The target is a DUF4274 domain-containing protein from Erysipelotrichaceae.

Target sequence: MTYEDMQKQIDQYNWDDVFEFVKNLLNEPLCDLALAIKIFYLGDGYGFLINGNSCQNAWNTLMQKLYQDILAGKYKNNHPYEIPLTKVQVYKMKKMNIPPVFYEGYEGD

Starting antibody Fv, with its heavy (HC) and light (LC) chains each numbered sequentially: VH: EVKLVESGGGLVAPGGSLKLSCAASGFPVRFYGMSWVRQTPEKRLEWVAYISLLVETAYYPDTVKGRFTISRDNAKNTLYLQMSSLKSEDTAIYYCIRRSYKARYWGQGTTLTVSS VL: DVLMTQTPLSLPVSLGDQASISCRSSQTVVNSDGKTYIEWYLQKPGQSPKLLIYRISNRASGVPDRFSGSGSGTDFTLKISRVEAEDLGVYYCFQKVRGQQTFGGGTKLEIK

In silico complex, binder last:
């Protein structure tokens, strides 16, 4: 599966579905930090970060693991990414001391 | 305030070794791509090392590959450049850079002179 | 490696003139994301270089709109529409492709 194929598949993913496809995609050898961040925000990572994770459901479990895996450096930094957030949302995340990887873009390696 | 301060430059004989440091403040160094770029006495700018954010993946031009190693210590918030097998052409001012998506932050530089 | 050839080496101007600096790469510099990472820097005496332009034509924060970047393929240009005294110094072009980075040789912008 090519990197472009993975991008197309996640763009078309129905987030009302079970998360097995997303979990498998996140474990693909070619899944890098840019794709992981894209998946995080497509799955409402902003809501996850701002509202906390007090609920225990499949979505919250996925997002918590993805959050921790990003911070642990599981994903390589091959591709650039931009953060799909407004200036107000970014300001709020900074005030909450959210790690910069979630609100700063990256130009790739 | 983002600030980068290089140190550890000096005079070294050919074949010698030296380790440069870059103390970072105002941001956690592990969340940003970091570079070393040098400026020769002829005022040419030459990239010599880059380290990715979060992970230890590093890149080098062929001119220094095998002789230079970029690393960071996240607990000390410090970037390093370990140099060995130094040559006269390695004489330069060495700058530490944070590469942000739309911005570049450069230190003031530290000078290495390789001379017999 | 990609070579970056910058011309002219020295560019004498009068204040208020338009200035144009050229940069040519030895090969096409398109990154894996389909974007071209051409940057322009200004270094004033006694200072570190400062970013002016990123990704060919985007001005960095705080850079006046009299600076513009353009180009495609292997040919890239920085223009200054009305040179001011604060614009004097050495200009460098830069490229990044496939994990490698290269600077041009520099152009000194100076008063006639």
């Amino acid at each position: 599966m090519t990197y472009e194929d993975m991008q197309k598949q996640i763009d078309q993913y129905n987030w009302d579905d079970v998360f097995e496809f997303v979990k498998n995609l996140l474990n693909e050898p070619l899944c890098d930090l840019a794709l992981a961040i894209k998946i995080f925000y497509l799955g409402d990572g902003y809501g996850f970060l701002i509202n906390g994770n007090s609920c225990q459901n499949a979505w919250n479990t996925l997002m918590q693991k993805l959050y921790q895996d990003i911070l642990a450096g599981k994903y390589k930094n091959n591709h650039p990414y931009e953060i799909p957030l407004t200036k107000v949302q970014v300001y709020k995340m900074k005030k909450m001391n959210i790690p910069p990887v979630f609100y700063e873009g990256y130009e790739g390696d | 305030e983002v600030k980068l301060v290089e140190s550890g430059g000096g005079l070294v004989a050919p074949g010698g070794s030296l380790k440069l440091s870059c103390a970072a403040s105002g941001f956690p160094v592990r969340f940003y791509g970091m570079s070393w770029v040098r400026q020769t006495p002829e005022k040419r700018l030459e990239w010599v090392a880059y380290i990715s954010l979060l992970v230890e993946t590093a890149y080098y031009p062929d001119t220094v590959k095998g002789r230079f190693t970029i690393s960071r210590d996240n607990a000390k918030n410090t970037l390093y450049l370990q140099m060995s097998s130094l040559k006269s052409e390695d004489t330069a001012i060495y700058y530490c850079i944070r590469r942000s998506y739309k911005a570049r932050y450069w230190g003031q530089g530290t000078t290495l002179t390789v001379s017999s | 490696d990609v070579l970056m050839t910058q011309t002219p080496l020295s560019l004498p101007v009068s204040l208020g003139d338009q200035a144009s600096i050229s940069c040519r790469s030895s090969q096409t510099v398109v990154n894996s994301d389909g974007k071209t990472y051409i940057e322009w820097y200004l270094q004033k005496p006694g200072q570190s270089p400062k970013l002016l332009i990123y990704r060919i034509s985007n001005r960095a924060s705080g850079v006046p709109d009299r600076f513009s970047g353009s180009g495609s393929g292997t040919d890239f240009t920085l223009k200054i529409s009305r040179v001011e005294a604060e614009d004097l110094g050495v200009y460098y072009c830069f490229q990044k492709v496939r994990g490698q980075q290269t600077f041009g040789g520099g152009t000194k912008l100076e008063i006639k």

All structures and outcomes here are computed predictions, with nothing measured in a lab.

Q: The first round changes HC Arg30 to Ser, HC Phe31 to Leu and HC Leu53 to Met. The originals touch the target's Leu71, Pro99, Pro100, Leu33, Asn77 and Tyr106. Is binding predicted to strengthen or weaken?

A: It is predicted to weaken greatly. No reliable pose emerges, so the blame cannot be divided.

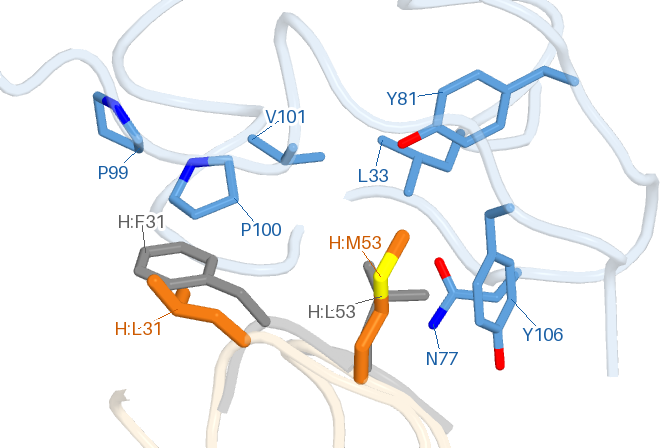
HC Leu53 to Met and HC Phe31 to Leu near target Leu33, Pro100 and Tyr106, with old side chains gray, new ones orange and target residues blue. Each close-up shows one of several predicted models, with close polar atoms joined by dashes; the text counts only contacts that most of the models share.

Q: HC Tyr32 rests on target Pro100 and hydrogen-bonds to Glu104. How does predicted affinity respond to HC Tyr32 to Asn?

A: It falls sharply. Asn only grazes Glu104, and new polar contacts elsewhere do not compensate. The ring probably supplies both a surface for the proline and the reach to bond with the glutamate.

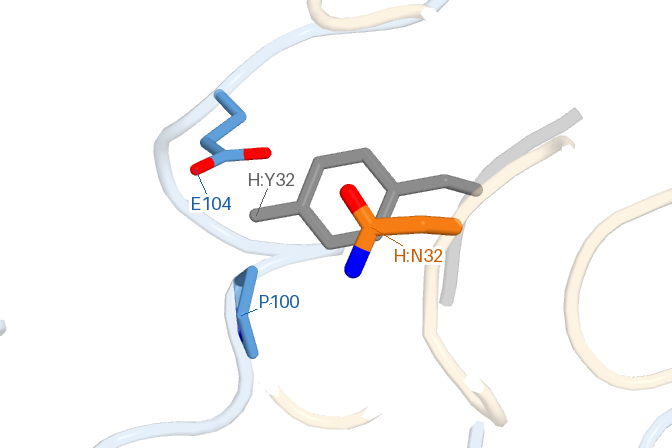
HC Tyr32 to Asn beside target Pro100 and Glu104.

Q: LC Asp33 lies against target Pro80. True or false: LC Asp33 to Glu is predicted to favor binding.

A: True, and it becomes the running best. Glu touches His79 as well, probably because its extra methylene extends the same charge farther. LC Tyr37 also gains a hydrogen bond to the target's Glu107 backbone.

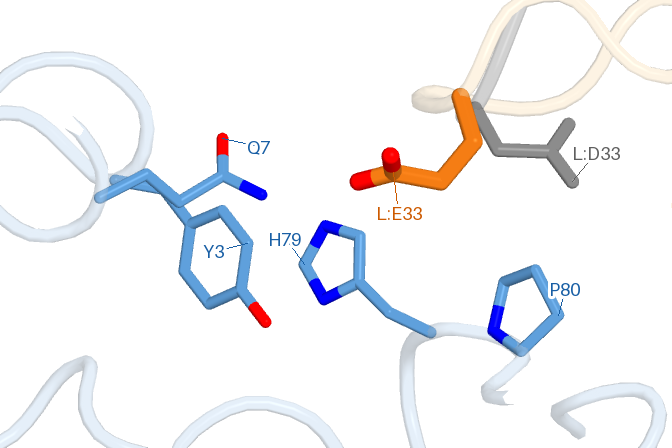
LC Asp33 to Glu beside target His79 and Pro80.

Q: Next come LC Asn31 to Gly, LC Ser32 to Lys and LC Tyr37 to Phe. The originals respectively graze target Pro80, bond to His79 and bond to Glu107's backbone. Is predicted binding up, down or flat?

A: Up, and all three are carried forward. LC Gly31 has no stable contact, LC Lys32 lies along His79 and bonds to Asn78's backbone, and LC Phe37 meets Pro80 and Glu107. Fuller coverage of this loop may explain their joint gain.

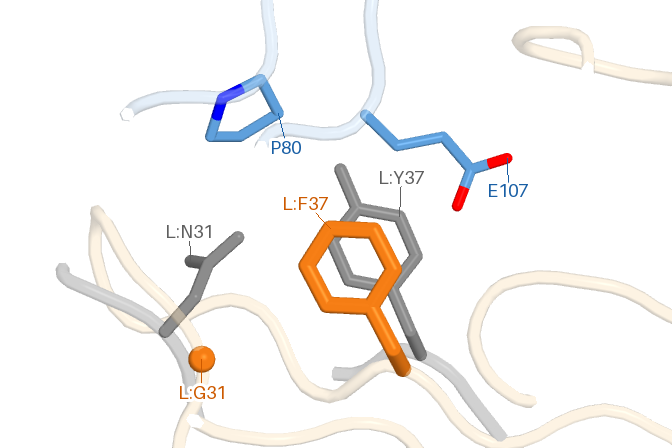
LC Tyr37 to Phe and LC Asn31 to Gly near target Pro80 and Glu107.

Q: HC Leu54 touches target Gly73, HC Arg104 forms a salt bridge with Glu107, and LC Phe37 meets Pro80 and Glu107. Do HC Leu54 to His, HC Arg104 to Thr and LC Phe37 to Tyr sacrifice predicted strength?

A: Yes, heavily, leaving no dependable pose. Losing a positive charge beside Glu107 is one possible cause.

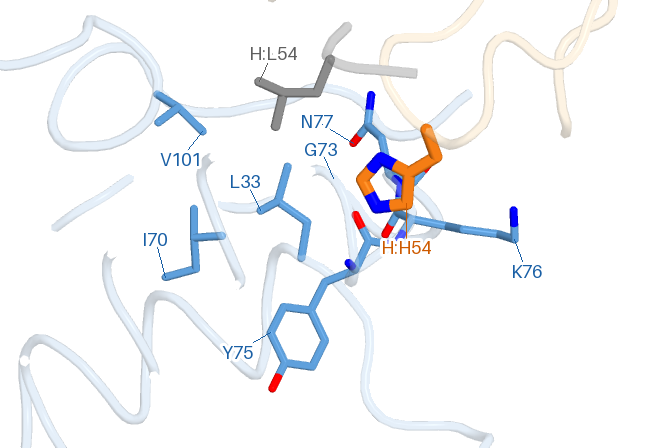
HC Leu54 to His, overlaid on the earlier pose, near target Ile70 and Gly73.

Q: HC Ser52 bonds to target Asp109, HC Leu53 nestles among Leu33, Asn77 and Tyr106, and LC Lys32 contacts Asn78 and His79. Should HC Ser52 to His, HC Leu53 to Thr and LC Lys32 to Ser strengthen or weaken modelled binding?

A: They weaken it greatly. The placement is too uncertain for contacts to explain why.

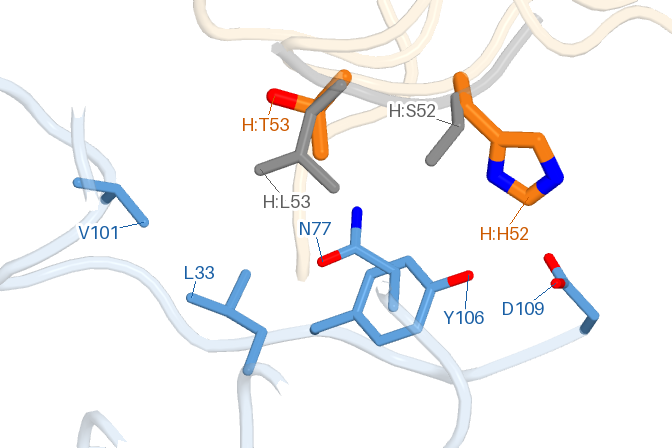
HC Leu53 to Thr and HC Ser52 to His near target Asn77, Tyr106 and Asp109.

Q: HC Tyr101 covers target Tyr81, Glu82, Gly105 and Tyr106. What happens to predicted affinity with HC Tyr101 to Ile?

A: It holds about steady, and Tyr stays. Ile keeps all but Tyr81 while contacts elsewhere rearrange, suggesting that nonpolar bulk does much of the job.

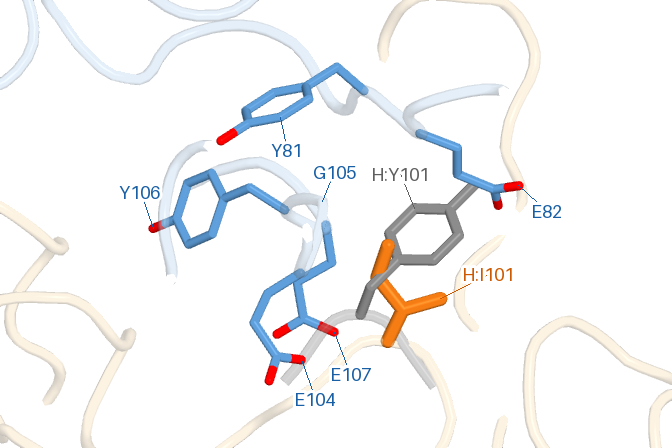
HC Tyr101 to Ile near target Tyr81, Glu82 and Tyr106.

Q: HC Tyr50 leans on target Asp109 and hydrogen-bonds to it. True or false: HC Tyr50 to Trp is expected to favor binding.

A: False; it is predicted to disfavor binding. Trp keeps the bond and reaches Tyr106, but heavy-chain contacts with Gly73, Glu107 and Glu82 drop away. The larger ring may disturb the surrounding fit.

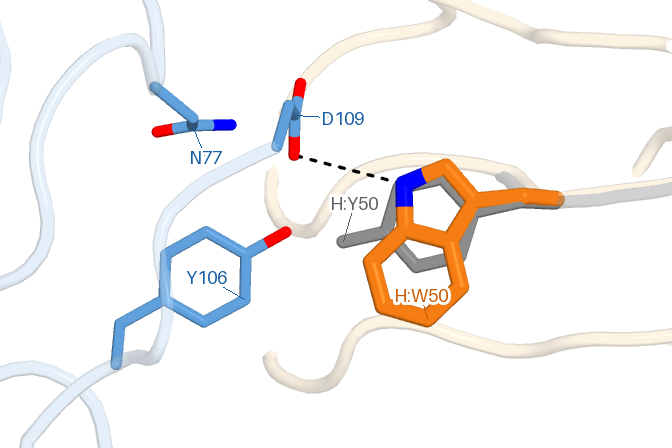
HC Tyr50 to Trp near target Tyr106 and Asp109.

Q: HC Leu53 sits among target Leu33, Asn77 and Tyr106. Is predicted binding up, down or flat after HC Leu53 to Ala?

A: Far down. Ala touches Tyr106 and bonds to Asn77 through its backbone, but loses Leu33. The antibody shifts, shedding contacts with Leu71, Pro100 and Val101. Leucine probably anchors the whole pose by filling this largely hydrophobic spot.

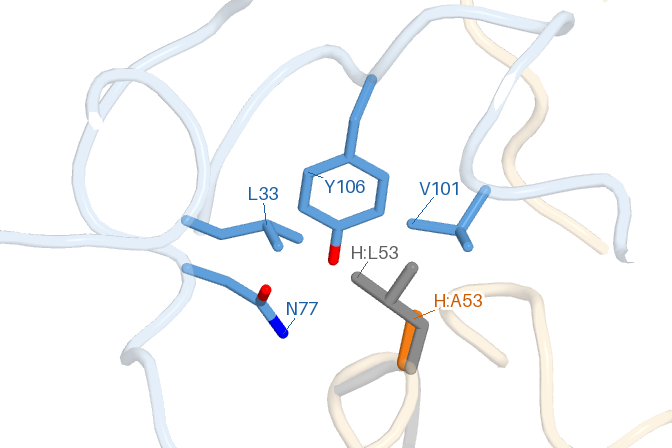
HC Leu53 to Ala near target Leu33, Asn77 and Tyr106.

Q: HC Leu54 and HC Val55 touch target Gly73, while HC Tyr101 spans Tyr81, Glu82, Gly105 and Tyr106. Do HC Leu54 to Phe, HC Val55 to Ile and HC Tyr101 to Asp cost predicted strength?

A: Yes, a great deal, and no convincing pose remains. Asp could be repelled by Glu82, though its effect is not isolated.

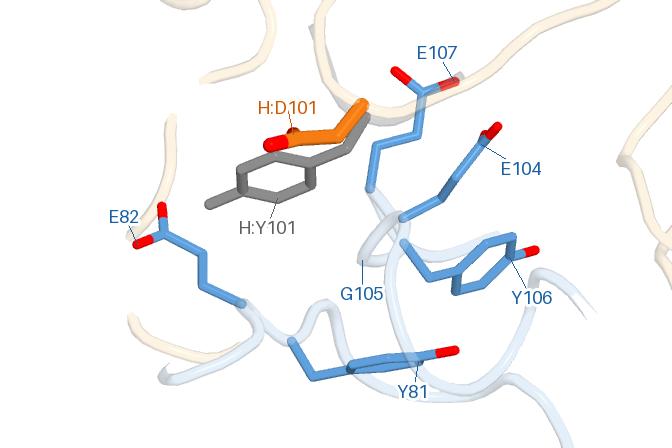
HC Tyr101 to Asp near target Glu82, Glu104 and Glu107.

Q: HC Ser52 hydrogen-bonds to target Asp109. Is HC Ser52 to Asn predicted to strengthen or weaken binding?

A: It is predicted to weaken it. Asn loses that bond and merely brushes Asn77. The short hydroxyl seems better placed for the carboxylate than a longer amide.

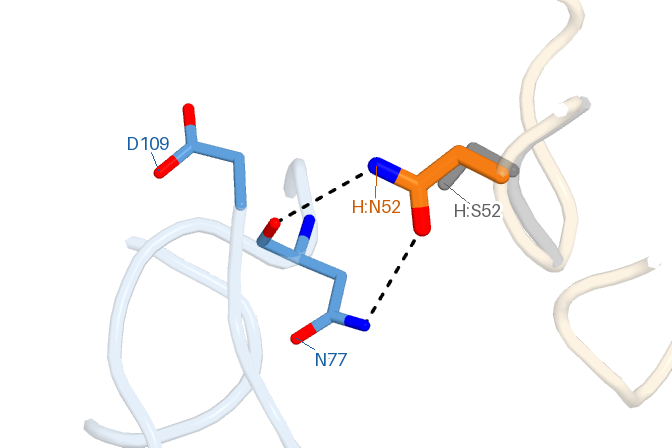
HC Ser52 to Asn near target Asn77 and Asp109.

Q: This round combines HC Leu53 to Ala, HC Val55 to Thr and LC Lys32 to Arg. The originals contact target Leu33, Asn77, Tyr106, Gly73, Asn78 and His79. How does predicted affinity change?

A: It drops steeply, with no trustworthy pose. The alanine was very costly alone, so it could account for this.

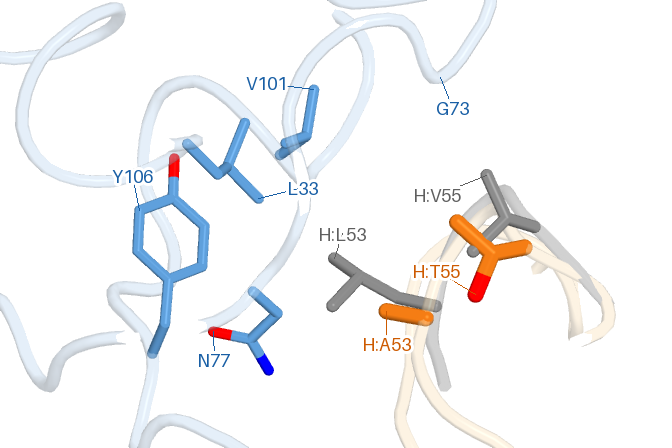
HC Leu53 to Ala and HC Val55 to Thr, overlaid on the earlier pose, near target Leu33, Gly73 and Tyr106.

Q: HC Ser52 bonds to target Asp109, HC Leu53 meets Leu33, Asn77 and Tyr106, and LC Phe37 meets Pro80 and Glu107. True or false: HC Ser52 to Gly, HC Leu53 to Ile and LC Phe37 to Arg favor modelled binding.

A: False; they strongly disfavor it, and the pose moves. Gly loses the bond, Ile loses Asn77, and Arg bonds to Glu107's backbone but leaves Pro80. Any of these losses may contribute.

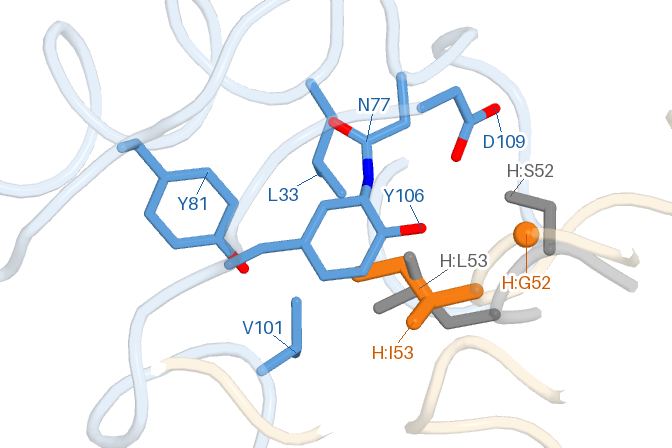
HC Leu53 to Ile and HC Ser52 to Gly near target Leu33, Tyr106 and Asp109.

Q: LC Lys96 pairs with target Glu107 and bonds to Gly108's backbone. Is predicted binding up, down or flat after LC Lys96 to Arg?

A: Essentially flat, so Lys stays. Arg keeps the salt bridge and adds backbone bonds, while neighbors lose some packing. Either long, positive side chain appears to suit this acidic tail.

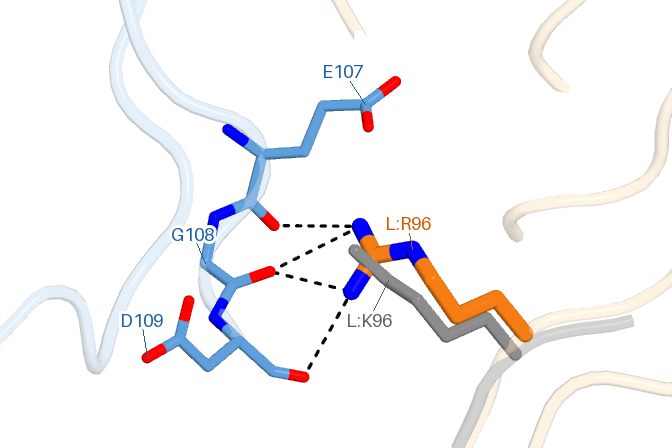
LC Lys96 to Arg near target Glu107, Gly108 and Asp109.

Q: HC Phe31 touches target Leu71, Pro99, Pro100 and Val101, HC Tyr101 covers Tyr81, Glu82, Gly105 and Tyr106, and LC Gln101 has no stable contact. Do HC Phe31 to Tyr, HC Tyr101 to Trp and LC Gln101 to Arg sacrifice predicted strength?

A: No, it improves, and all three join the running best. HC Tyr31 keeps only the prolines, HC Trp101 adds Pro80 and Glu107, and LC Arg101 bonds to Asp109's backbone. The broader ring and the positive charge near the tail plausibly help, but neither is tested alone.

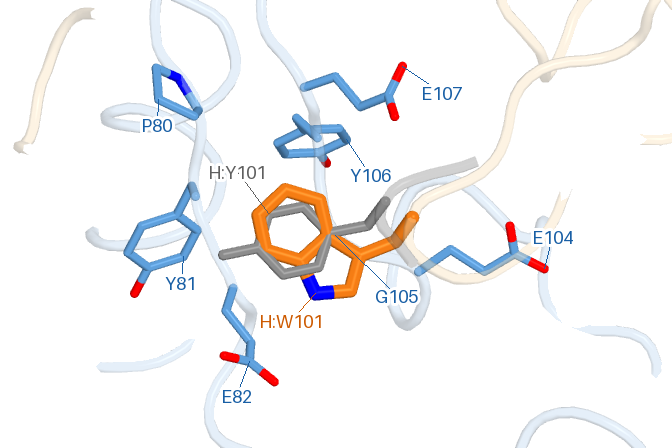
HC Tyr101 to Trp near target Pro80, Tyr81, Tyr106 and Glu107.

Q: HC Leu54 now touches target Leu71, HC Val55 touches Gly73, and LC Lys96 bonds to the Glu107 and Gly108 backbone. Are HC Leu54 to Tyr, HC Val55 to Ser and LC Lys96 to Ser predicted to strengthen or weaken binding?

A: To weaken it severely, with no credible pose. Ser may be too short to replace the lysine, but the cause is unresolved.

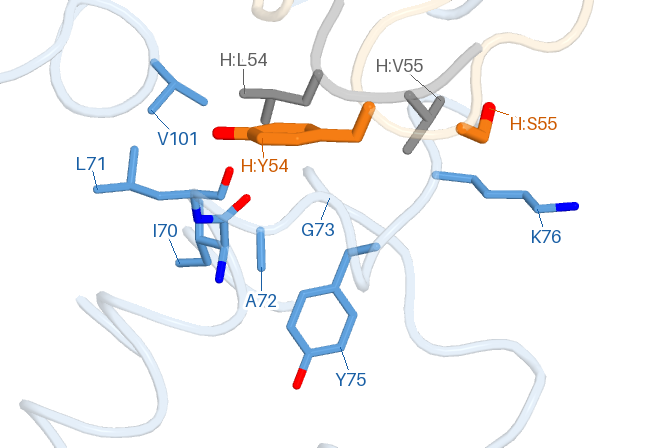
HC Leu54 to Tyr and HC Val55 to Ser, overlaid on the earlier pose, near target Leu71 and Gly73.

Q: HC Tyr50 bonds to target Asp109, HC Ser100 grazes Glu104 and Glu107, and LC Gly99 has no lasting contact. How does predicted affinity respond to HC Tyr50 to Asp, HC Ser100 to Arg and LC Gly99 to Lys?

A: It plunges. Arg rests on Glu104, but Asp and Lys find no steady partner, and two light-chain bonds to the tail vanish. Placing an acid near Asp109 may be part of the problem.

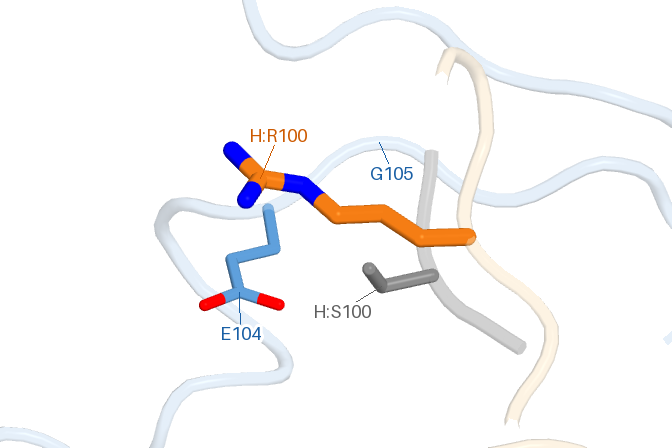
HC Ser100 to Arg near target Glu104 and Gly105.

Q: HC Ser100 grazes target Glu104 and Glu107, LC Glu33 lies on His79 and Pro80, and LC Lys96 bonds to the tail's backbone. True or false: HC Ser100 to Thr, LC Glu33 to Gly and LC Lys96 to Ile favor predicted binding.

A: False, by a wide margin. All three new residues only skim the target, and LC Lys32 loses Asn78 and Pro80. The hold on both loop and tail probably loosens.

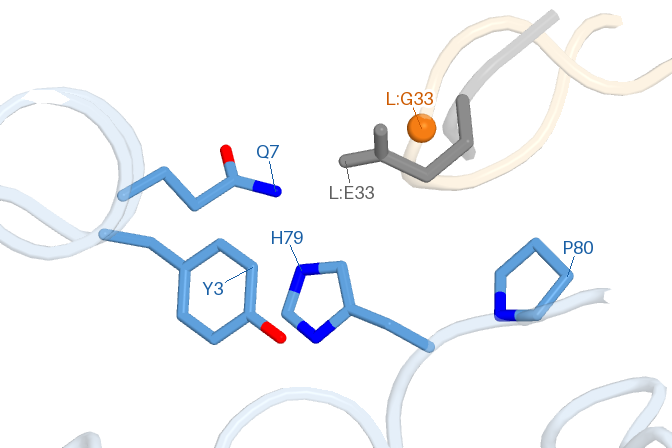
LC Glu33 to Gly near target His79 and Pro80.

The best design carries HC Tyr31 and Trp101 with LC Gly31, Lys32, Glu33, Phe37 and Arg101. It is predicted to bind far better than the start, with a confidently modelled interface.

Final sequence: VH: EVKLVESGGGLVAPGGSLKLSCAASGFPVRYYGMSWVRQTPEKRLEWVAYISLLVETAYYPDTVKGRFTISRDNAKNTLYLQMSSLKSEDTAIYYCIRRSWKARYWGQGTTLTVSS VL: DVLMTQTPLSLPVSLGDQASISCRSSQTVVGKEGKTFIEWYLQKPGQSPKLLIYRISNRASGVPDRFSGSGSGTDFTLKISRVEAEDLGVYYCFQKVRGQRTFGGGTKLEIK

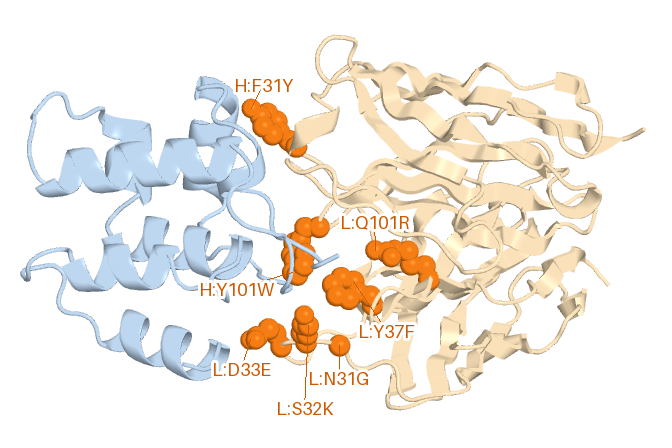
The final complex, with the target pale blue, the binder pale orange and changed side chains as orange spheres.

The predictions favor leucine at HC 53 against target Leu33 and Tyr106, and tyrosine at HC 32 for Pro100 and Glu104. Target Asp109 suits the hydroxyls of HC Tyr50, Ser52 and Tyr59. HC 101 prefers a bulky, uncharged side chain, with Trp in the best design. That design also surrounds the acidic tail with HC Arg99, HC Arg104, LC Lys96 and LC Arg101, and covers target His79 and Pro80 with LC Lys32, Glu33 and Phe37.

The predictions argue against shrinking HC 32 or 53 and enlarging HC 50 or 52. Less certainly, since these substitutions came in groups, they disfavor replacing HC Leu54 or Val55, removing positive charges near the tail, and adding acids beside the target's own.